The binding site on this CRM domain-containing protein from Lactobacillaceae posed a mixed chemical problem. Across a strand, a helix and the adjoining loops, it presented backbone hydrogen-bonding groups and nonpolar side chains interspersed with amides, a serine and a glutamate. Covering such a surface shields nonpolar atoms, but also strips water from polar groups, which then need new partners.

The target sequence was: MIIKGKKNSFLRGKAQTIKPLIQIGHEGLSDNLLDQIELQVNKNELIKISLLQNTMVDANGLIDALTEFDDQIVPVQTIGSKVVIYKKAPKIKNRKISLELEKI

The starting design, a 91-residue minibinder, was: MRSRAERARAAREANRAHLARAYEQGVESLRQGMIFIYVVQLALPSGSGELRLVIFEIILYPDPDEDPEVKARRGVERVRAAYRRVRRALQ

Modelled complex:
């Protein structure tokens, strides 16, 4: 899934103001780790993930695993050890950022 | 490592270090209000002297009413217990 133009700029702008929700310190990837990230993005739509030093998987590797795991996940931004992802919430009650995107 | 006993000792020391790091990082993450997700690989010596890597996960949710040190310690202890169960199953 690809988000282009003004919508992408909007998400990147919002990413600047959100604080990390998840801290990952890991020596590998697992389906359970990907499940937990998906649970959080399903609820919050836009989340920032912080990778601790000494991770065996860099930001690109995490993004590749996440997008393969759930093709509705959109990578928004990577700065240093921070990764920002977006997903439209499957439950209507959790749709906030996705509703803002529809107005753009 | 040259002997079976030396390799087992090295594995225990490495496992202890991995769990200590997970504890410290877990406490810090919880203090910052972040969900801590930590995948740890621990070495499991077999009866043949081979080392296997076994994967465990620590997942901690911040709770303003709970001491982060207590929560992180409990998370590490659950991994220690799971490791012992796997070790017994393979003996």
């Amino acid at each position: 899934m690809i988000i282009k133009g003004k919508k992408n700029s909007f998400l990147r702008g919002k990413a600047q103001t959100i604080k990390p929700l998840i801290q990952i310190g890991h020596e590998g990837l697992s389906d359970n780790l990907l499940d937990q990230i998906e649970l959080q993005v399903n609820k919050n739509e836009l989340i920032k993930i912080s990778l601790l030093q000494n991770t065996m998987v860099d930001a690109n590797g995490l993004i590749d695993a996440l997008t393969e795991f759930d093709d509705q996940i959109v990578p928004v931004q990577t700065i240093g050890s921070k990764v920002v992802i977006y997903k439209k919430a499957p439950k209507i009650k959790n749709r906030k950022i996705s509703l803002e995107l529809e107005k753009i | 490592m040259r002997s079976r006993a030396e390799r087992a000792r090295a594995a225990r020391e490495a496992n202890r270090a991995h769990l200590a790091r997970a504890y410290e990082q877990g406490v810090e993450s919880l203090r910052q209000g972040m969900i801590f997700i930590y995948v740890v690989q621990l070495a499991l010596p077999s009866g043949s002297g081979e080392l296997r890597l076994v994967i465990f996960e620590i997942i901690l949710y911040p709770d303003p009413d709970e001491d982060p040190e207590v929560k992180a310690r409990r998370g590490v202890e659950r991994v220690r217990a799971a490791y012992r169960r796997v070790r017994r199953a393979l003996q």

All structures, and every judgment of whether binding rose, fell or held steady, were computed rather than measured. Each step made one substitution in the template, meaning the best design up to that point.

## Step 1: Position 35

Relative to the starting template, changing isoleucine 35 to threonine made a far poorer predicted binder. Ile35, in the binder's first strand, had formed backbone hydrogen bonds with target Leu21 and Gln23 and rested against Leu21, Ile22 and Gln40. The variant could not be placed reliably, perhaps because the smaller, polar threonine offered too little nonpolar surface.

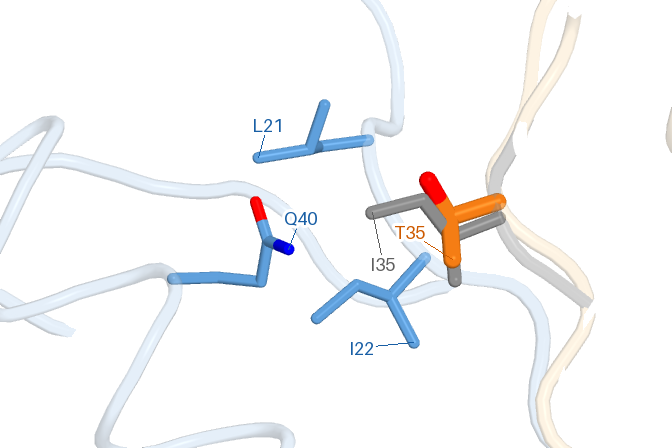
Isoleucine 35 to threonine, with the old side chain gray, the new one orange, and target Leu21, Ile22 and Gln40 blue. Each close-up shows one of several predicted models, with close polar atoms joined by dashes; the text follows the consensus of the predictions, so the two can differ.

## Step 2: Position 37

Isoleucine 37 to histidine appeared detrimental to predicted binding. Further along the same strand, Ile37 had lain against target Ile22 and Leu33 while its backbone paired with Gln23 and Gly25. No dependable binding mode emerged with histidine, whose polar ring probably suited this aliphatic patch poorly.

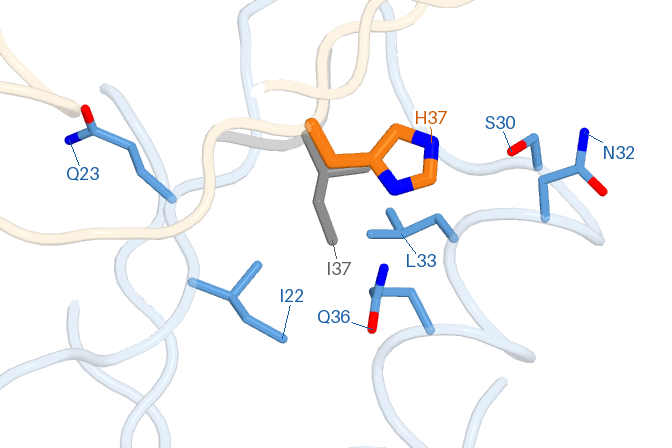
Isoleucine 37 to histidine, with target Ile22, Gln23, Leu33 and Gln36.

## Step 3: Position 34

The methionine 34 to phenylalanine variant looked like a worse binder than the template in the models. Met34, in a binder loop, had covered target Pro20, Leu21 and Gln23. The variant's placement was uncertain, but a rigid ring may have followed this surface less well than flexible methionine.

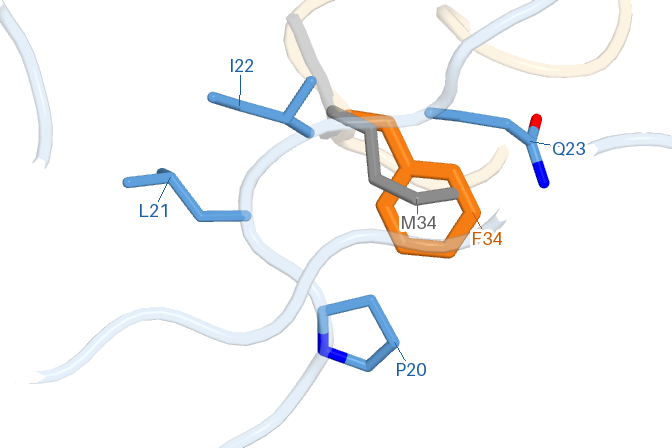
Methionine 34 to phenylalanine, with target Pro20, Leu21, Ile22 and Gln23.

## Step 4: Position 57

With glutamate 57 changed to tyrosine, the complex was predicted to be far less stable. Glu57, in the binder's second strand, had hydrogen-bonded to target Ser30 and Asn32. The variant had no well-defined position on the target, plausibly because a bulky ring could not replace the carboxylate beside these polar residues.

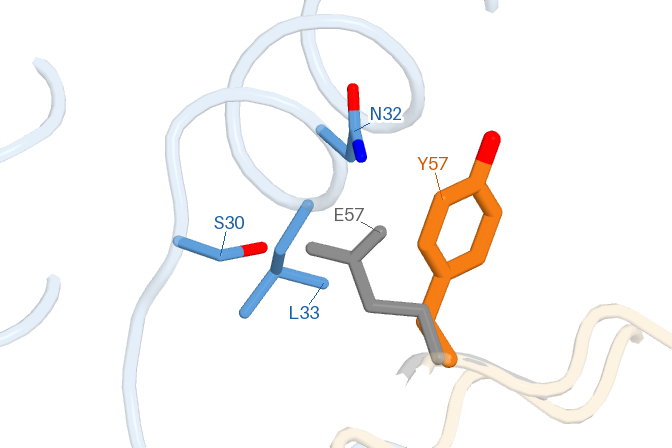
Glutamate 57 to tyrosine, with target Ser30, Asn32 and Leu33.

## Step 5: Position 57

Glutamate 57 to aspartate was predicted to benefit binding and was carried forward. Asp57 kept the hydrogen bonds to target Ser30 and Asn32 and still leaned on Asn32. Elsewhere, binder Met34 gained contact with target Ile22, while binder Gln41 lost its packing against target Glu27. The shorter side chain may have made the same bonds at a smaller cost in flexibility.

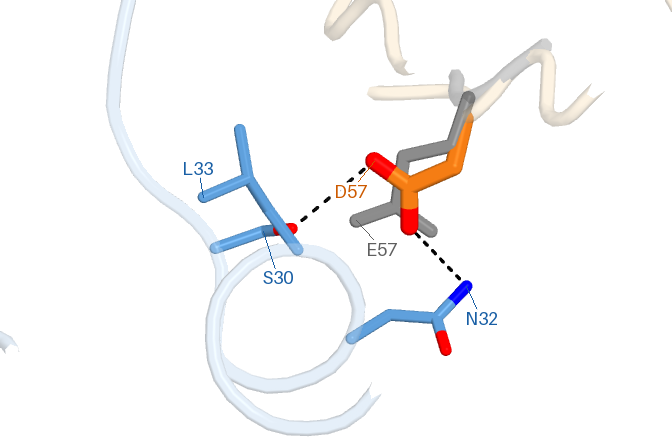
Glutamate 57 to aspartate, with target Ser30, Asn32 and Leu33.

## Step 6: Position 18

Relative to the template, histidine 18 to lysine made a better predicted binder, which became the new template. His18, in the binder's first helix, had touched and hydrogen-bonded to target Glu27. Lys18 kept the contact and formed a salt bridge, suggesting that a full positive charge complemented the carboxylate better than a largely neutral imidazole.

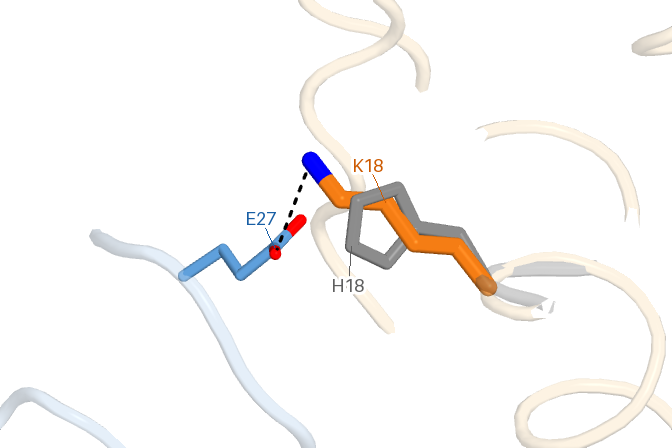
Histidine 18 to lysine, with target Glu27.

## Step 7: Position 32

Glutamine 32 to methionine appeared inconsequential for predicted binding and was not retained. Gln32, also in the binder's first helix, had made no persistent contact with the target. Methionine only grazed target Gln23, presumably burying too little surface to matter.

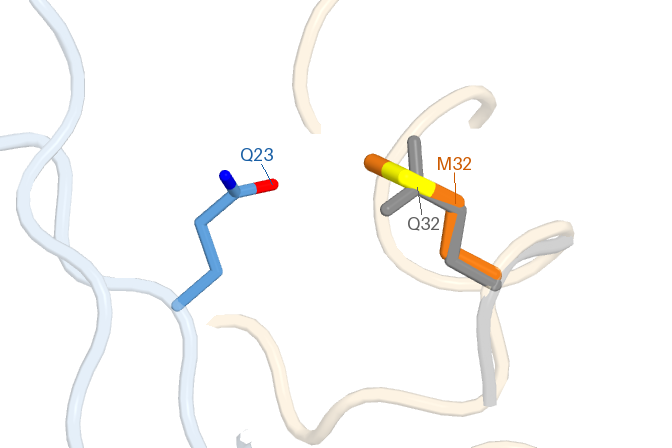
Glutamine 32 to methionine, with target Gln23.

## Step 8: Position 41

The glutamine 41 to isoleucine variant was modelled as a far worse binder than the template. Gln41, in the binder's first strand, had made a backbone hydrogen bond to target Glu27. Isoleucine preserved that bond and added packing against Glu27, so the contacts did not explain the large decline.

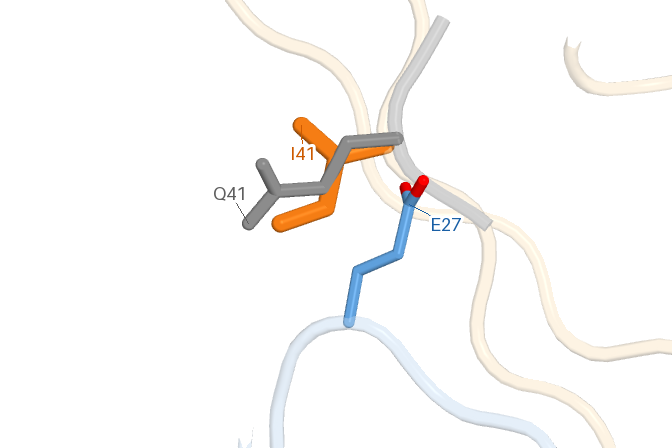
Glutamine 41 to isoleucine, with target Glu27.

## Step 9: Position 37

Changing isoleucine 37 to serine was expected to leave the complex much less stable. The backbone bonds to target Gln23 and Gly25 survived, but packing against Ile22, Leu33 and Gln36 disappeared, and binder Val39 lost contact with target Leu33. Together with the histidine result, this suggested that strand pairing needed the support of a substantial nonpolar side chain here.

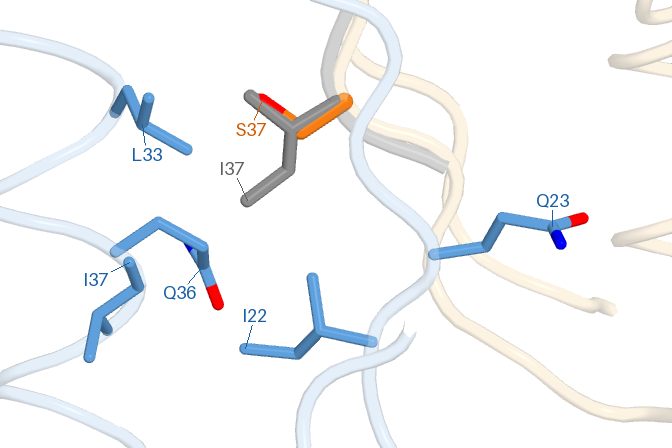
Binder isoleucine 37 to serine, with target Ile22, Gln23, Leu33 and Gln36.

## Step 10: Position 35

Isoleucine 35 to tyrosine was predicted to be neutral for binding, and the template kept isoleucine. Tyrosine reproduced the backbone bonds to target Leu21 and Gln23 and the contacts with Leu21, Ile22 and Gln40. Its ring apparently supplied the nonpolar surface that threonine had lacked.

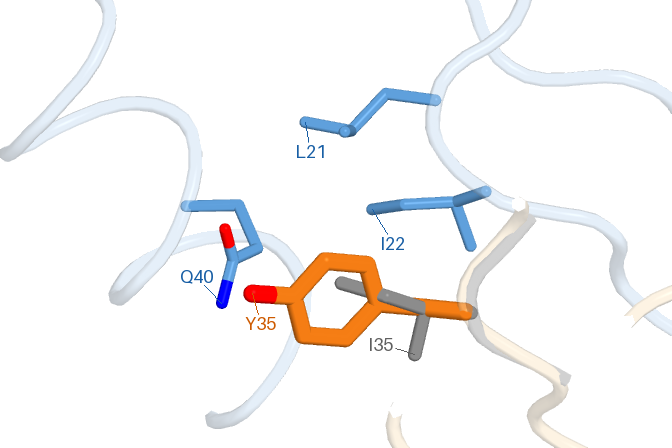
Isoleucine 35 to tyrosine, with target Leu21, Ile22 and Gln40.

## Step 11: Position 59

Relative to the template, isoleucine 59 to serine made a much poorer predicted binder. Ile59, in the binder's second strand, had rested on Gln36 of the target helix, whereas the variant yielded no trustworthy complex. Serine may have been too small to cover the glutamine's methylene groups, or less able to support the binder's own sheet.

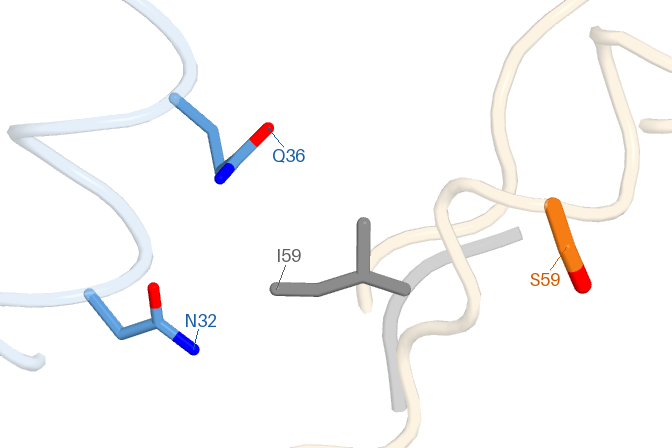
Isoleucine 59 to serine, superimposed on the earlier design's pose, with target Asn32 and Gln36.

## Step 12: Position 57

Aspartate 57 to threonine appeared to make little difference to predicted binding, and aspartate stayed. In this comparison, both residues hydrogen-bonded to target Ser30 and sat against Asn32. Given the results with glutamate and tyrosine, a short polar side chain seemed more important than negative charge.

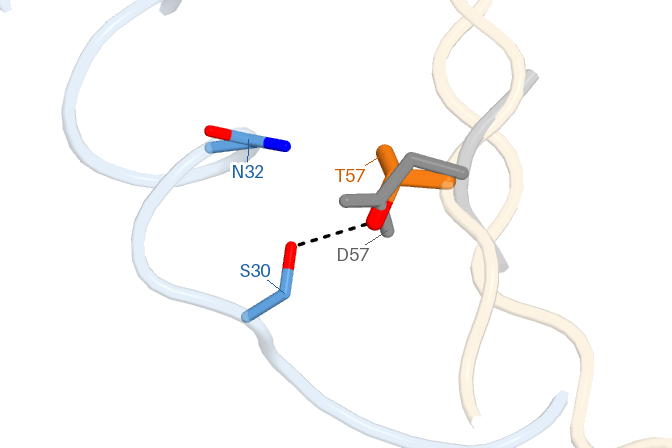
Aspartate 57 to threonine, with target Ser30 and Asn32.

## Step 13: Position 39

The valine 39 to asparagine variant looked like a worse binder than the template by prediction. Val39, in the binder's first strand, had nestled against target Gly28 and Leu33. Asparagine showed backbone bonds to target Gly25 and Glu27 and touched His26, but these apparently did not compensate for the lost nonpolar packing.

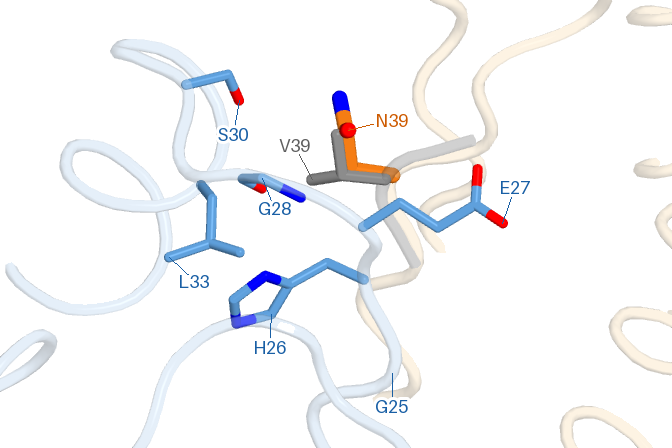
Valine 39 to asparagine, with target Gly25, His26, Glu27, Gly28 and Leu33.

## Step 14: Position 39

With valine 39 changed to phenylalanine, the computed complex was far less stable. No reliable arrangement was found to replace valine's fit against target Gly28 and Leu33. Nonpolar character alone therefore seemed insufficient, and the ring was probably too large for the space.

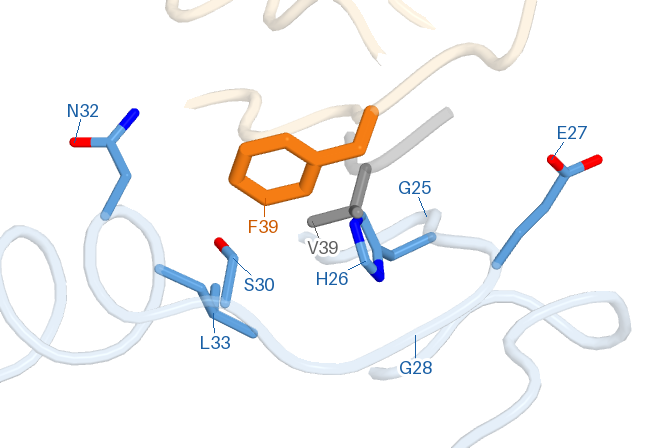
Valine 39 to phenylalanine, with target Gly25, Gly28, Ser30 and Leu33.

## Step 15: Position 61

Tyrosine 61 to aspartate was computed to be neutral for binding and was not adopted. Tyr61, in a binder loop, had hydrogen-bonded to target Gln36 and Gln40, while aspartate made no lasting contact. Those bonds may have contributed little because water could satisfy the same amides.

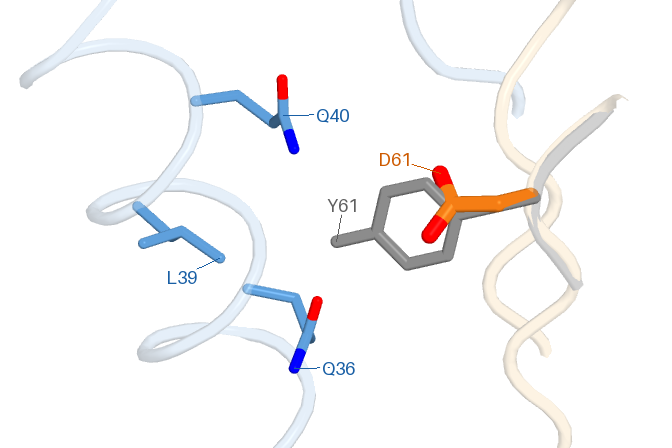
Tyrosine 61 to aspartate, with target Gln36, Leu39 and Gln40.

## Step 16: Position 41

Relative to the template, glutamine 41 to arginine made a far poorer predicted binder. Gln41 had provided a backbone hydrogen bond to target Glu27, but the variant's binding geometry was unresolved. Although arginine can pair with glutamate, it fared badly, as isoleucine had, for reasons the contacts left unclear.

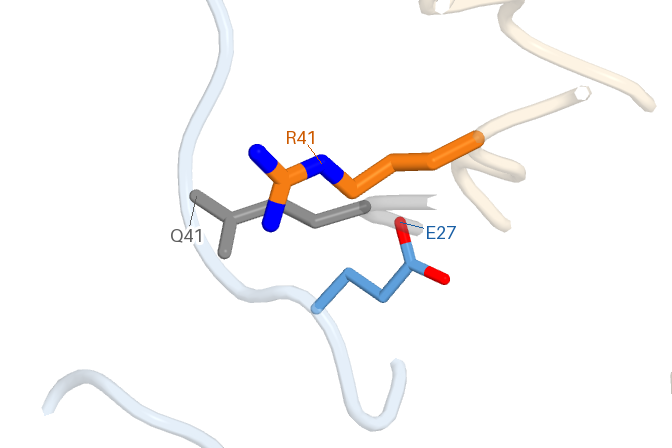
Glutamine 41 to arginine, with target Glu27.

## Step 17: Position 46

Serine 46 to threonine appeared beneficial to predicted binding and entered the template. Neither residue, in the binder's first strand, touched the target consistently, so the contacts offered no explanation. Threonine's greater preference for strand conformations might have steadied the binder.

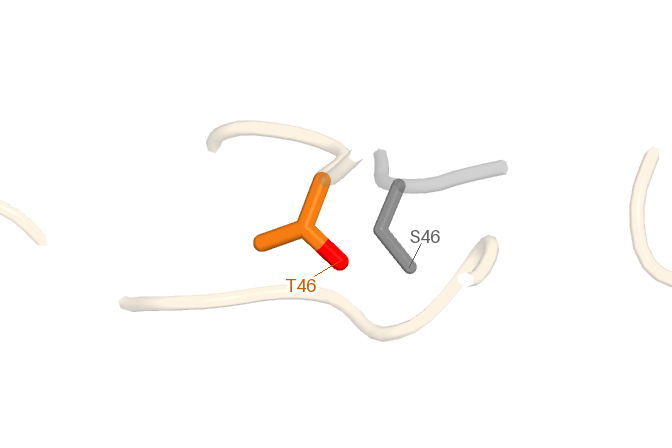
Serine 46 to threonine, with no target residue close enough to draw.

## Step 18: Position 44

The leucine 44 to valine variant was modelled as neither a better nor a worse binder than the template, and leucine remained. This first-strand position made no stable target contact with either side chain. A backbone bond between binder Val39 and target Glu27 was lost without evident cost.

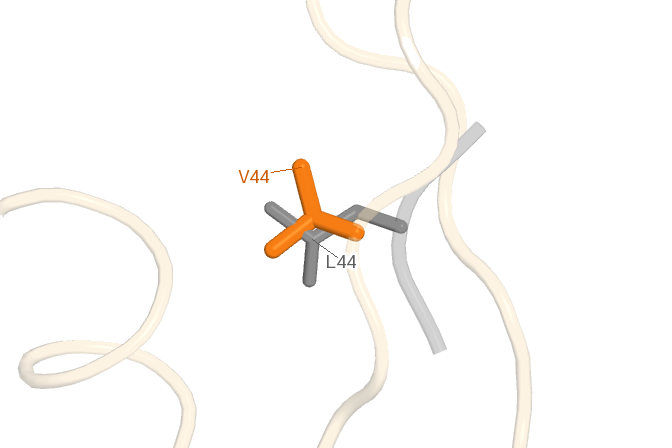
Leucine 44 to valine, with no target residue near enough to show.

## Step 19: Position 82

Changing alanine 82 to glutamate was expected to leave the complex about as stable as before, and the template was unchanged. Neither residue engaged the target from this position in the binder's second helix, which probably explained why the added charge mattered little.

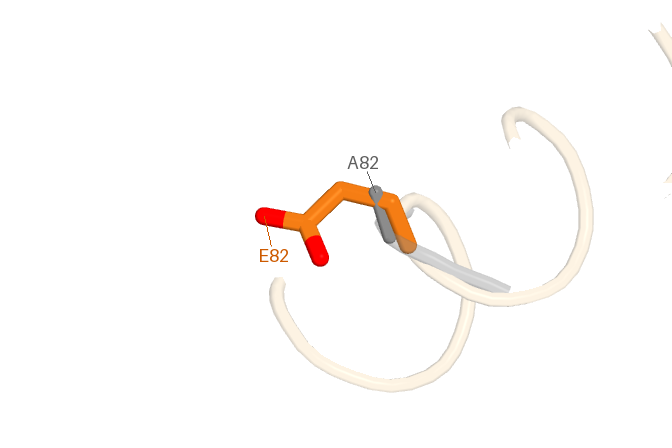
Alanine 82 to glutamate, with no target residue within drawing range.

## The final design and the target's preferences

The best design combined glutamate 57 to aspartate, histidine 18 to lysine and serine 46 to threonine. It was predicted to bind far better than the starting design, and its interface was modelled with confidence.

Its sequence was: MRSRAERARAAREANRAKLARAYEQGVESLRQGMIFIYVVQLALPTGSGELRLVIFDIILYPDPDEDPEVKARRGVERVRAAYRRVRRALQ

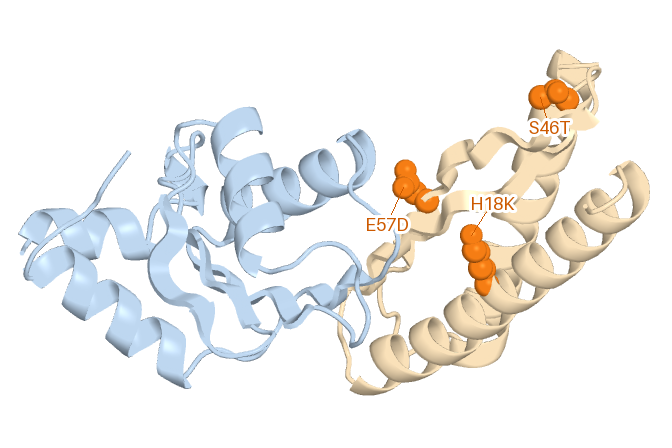
The whole final complex, with the target pale blue, the binder pale orange and the side chains that differ from the start as orange spheres.

The predictions favored a binder strand whose Ile35, Ile37 and Val39 paired with the backbone of target Leu21, Gln23, Gly25 and Glu27, reinforced by well-fitted nonpolar side chains. Position 35 accepted isoleucine or tyrosine, position 37 favored isoleucine against target Ile22 and Leu33, and position 39 favored compact valine beside target Gly28 and Leu33. Binder Met34 and Ile59 extended this packing, and each outperformed the one alternative tried.

Around that core, the predictions favored a short hydrogen-bonding residue, aspartate or threonine, at binder position 57 near target Ser30 and Asn32, and lysine at position 18 opposite target Glu27. They also preferred glutamine at binder position 41 and threonine at 46, for less clear reasons, while positions 32, 44, 61 and 82 tolerated the substitutions tested. They argued against threonine at 35, polar replacements at 37, 39 and 59, aromatic rings at 34, 39 and 57, and isoleucine or arginine at 41.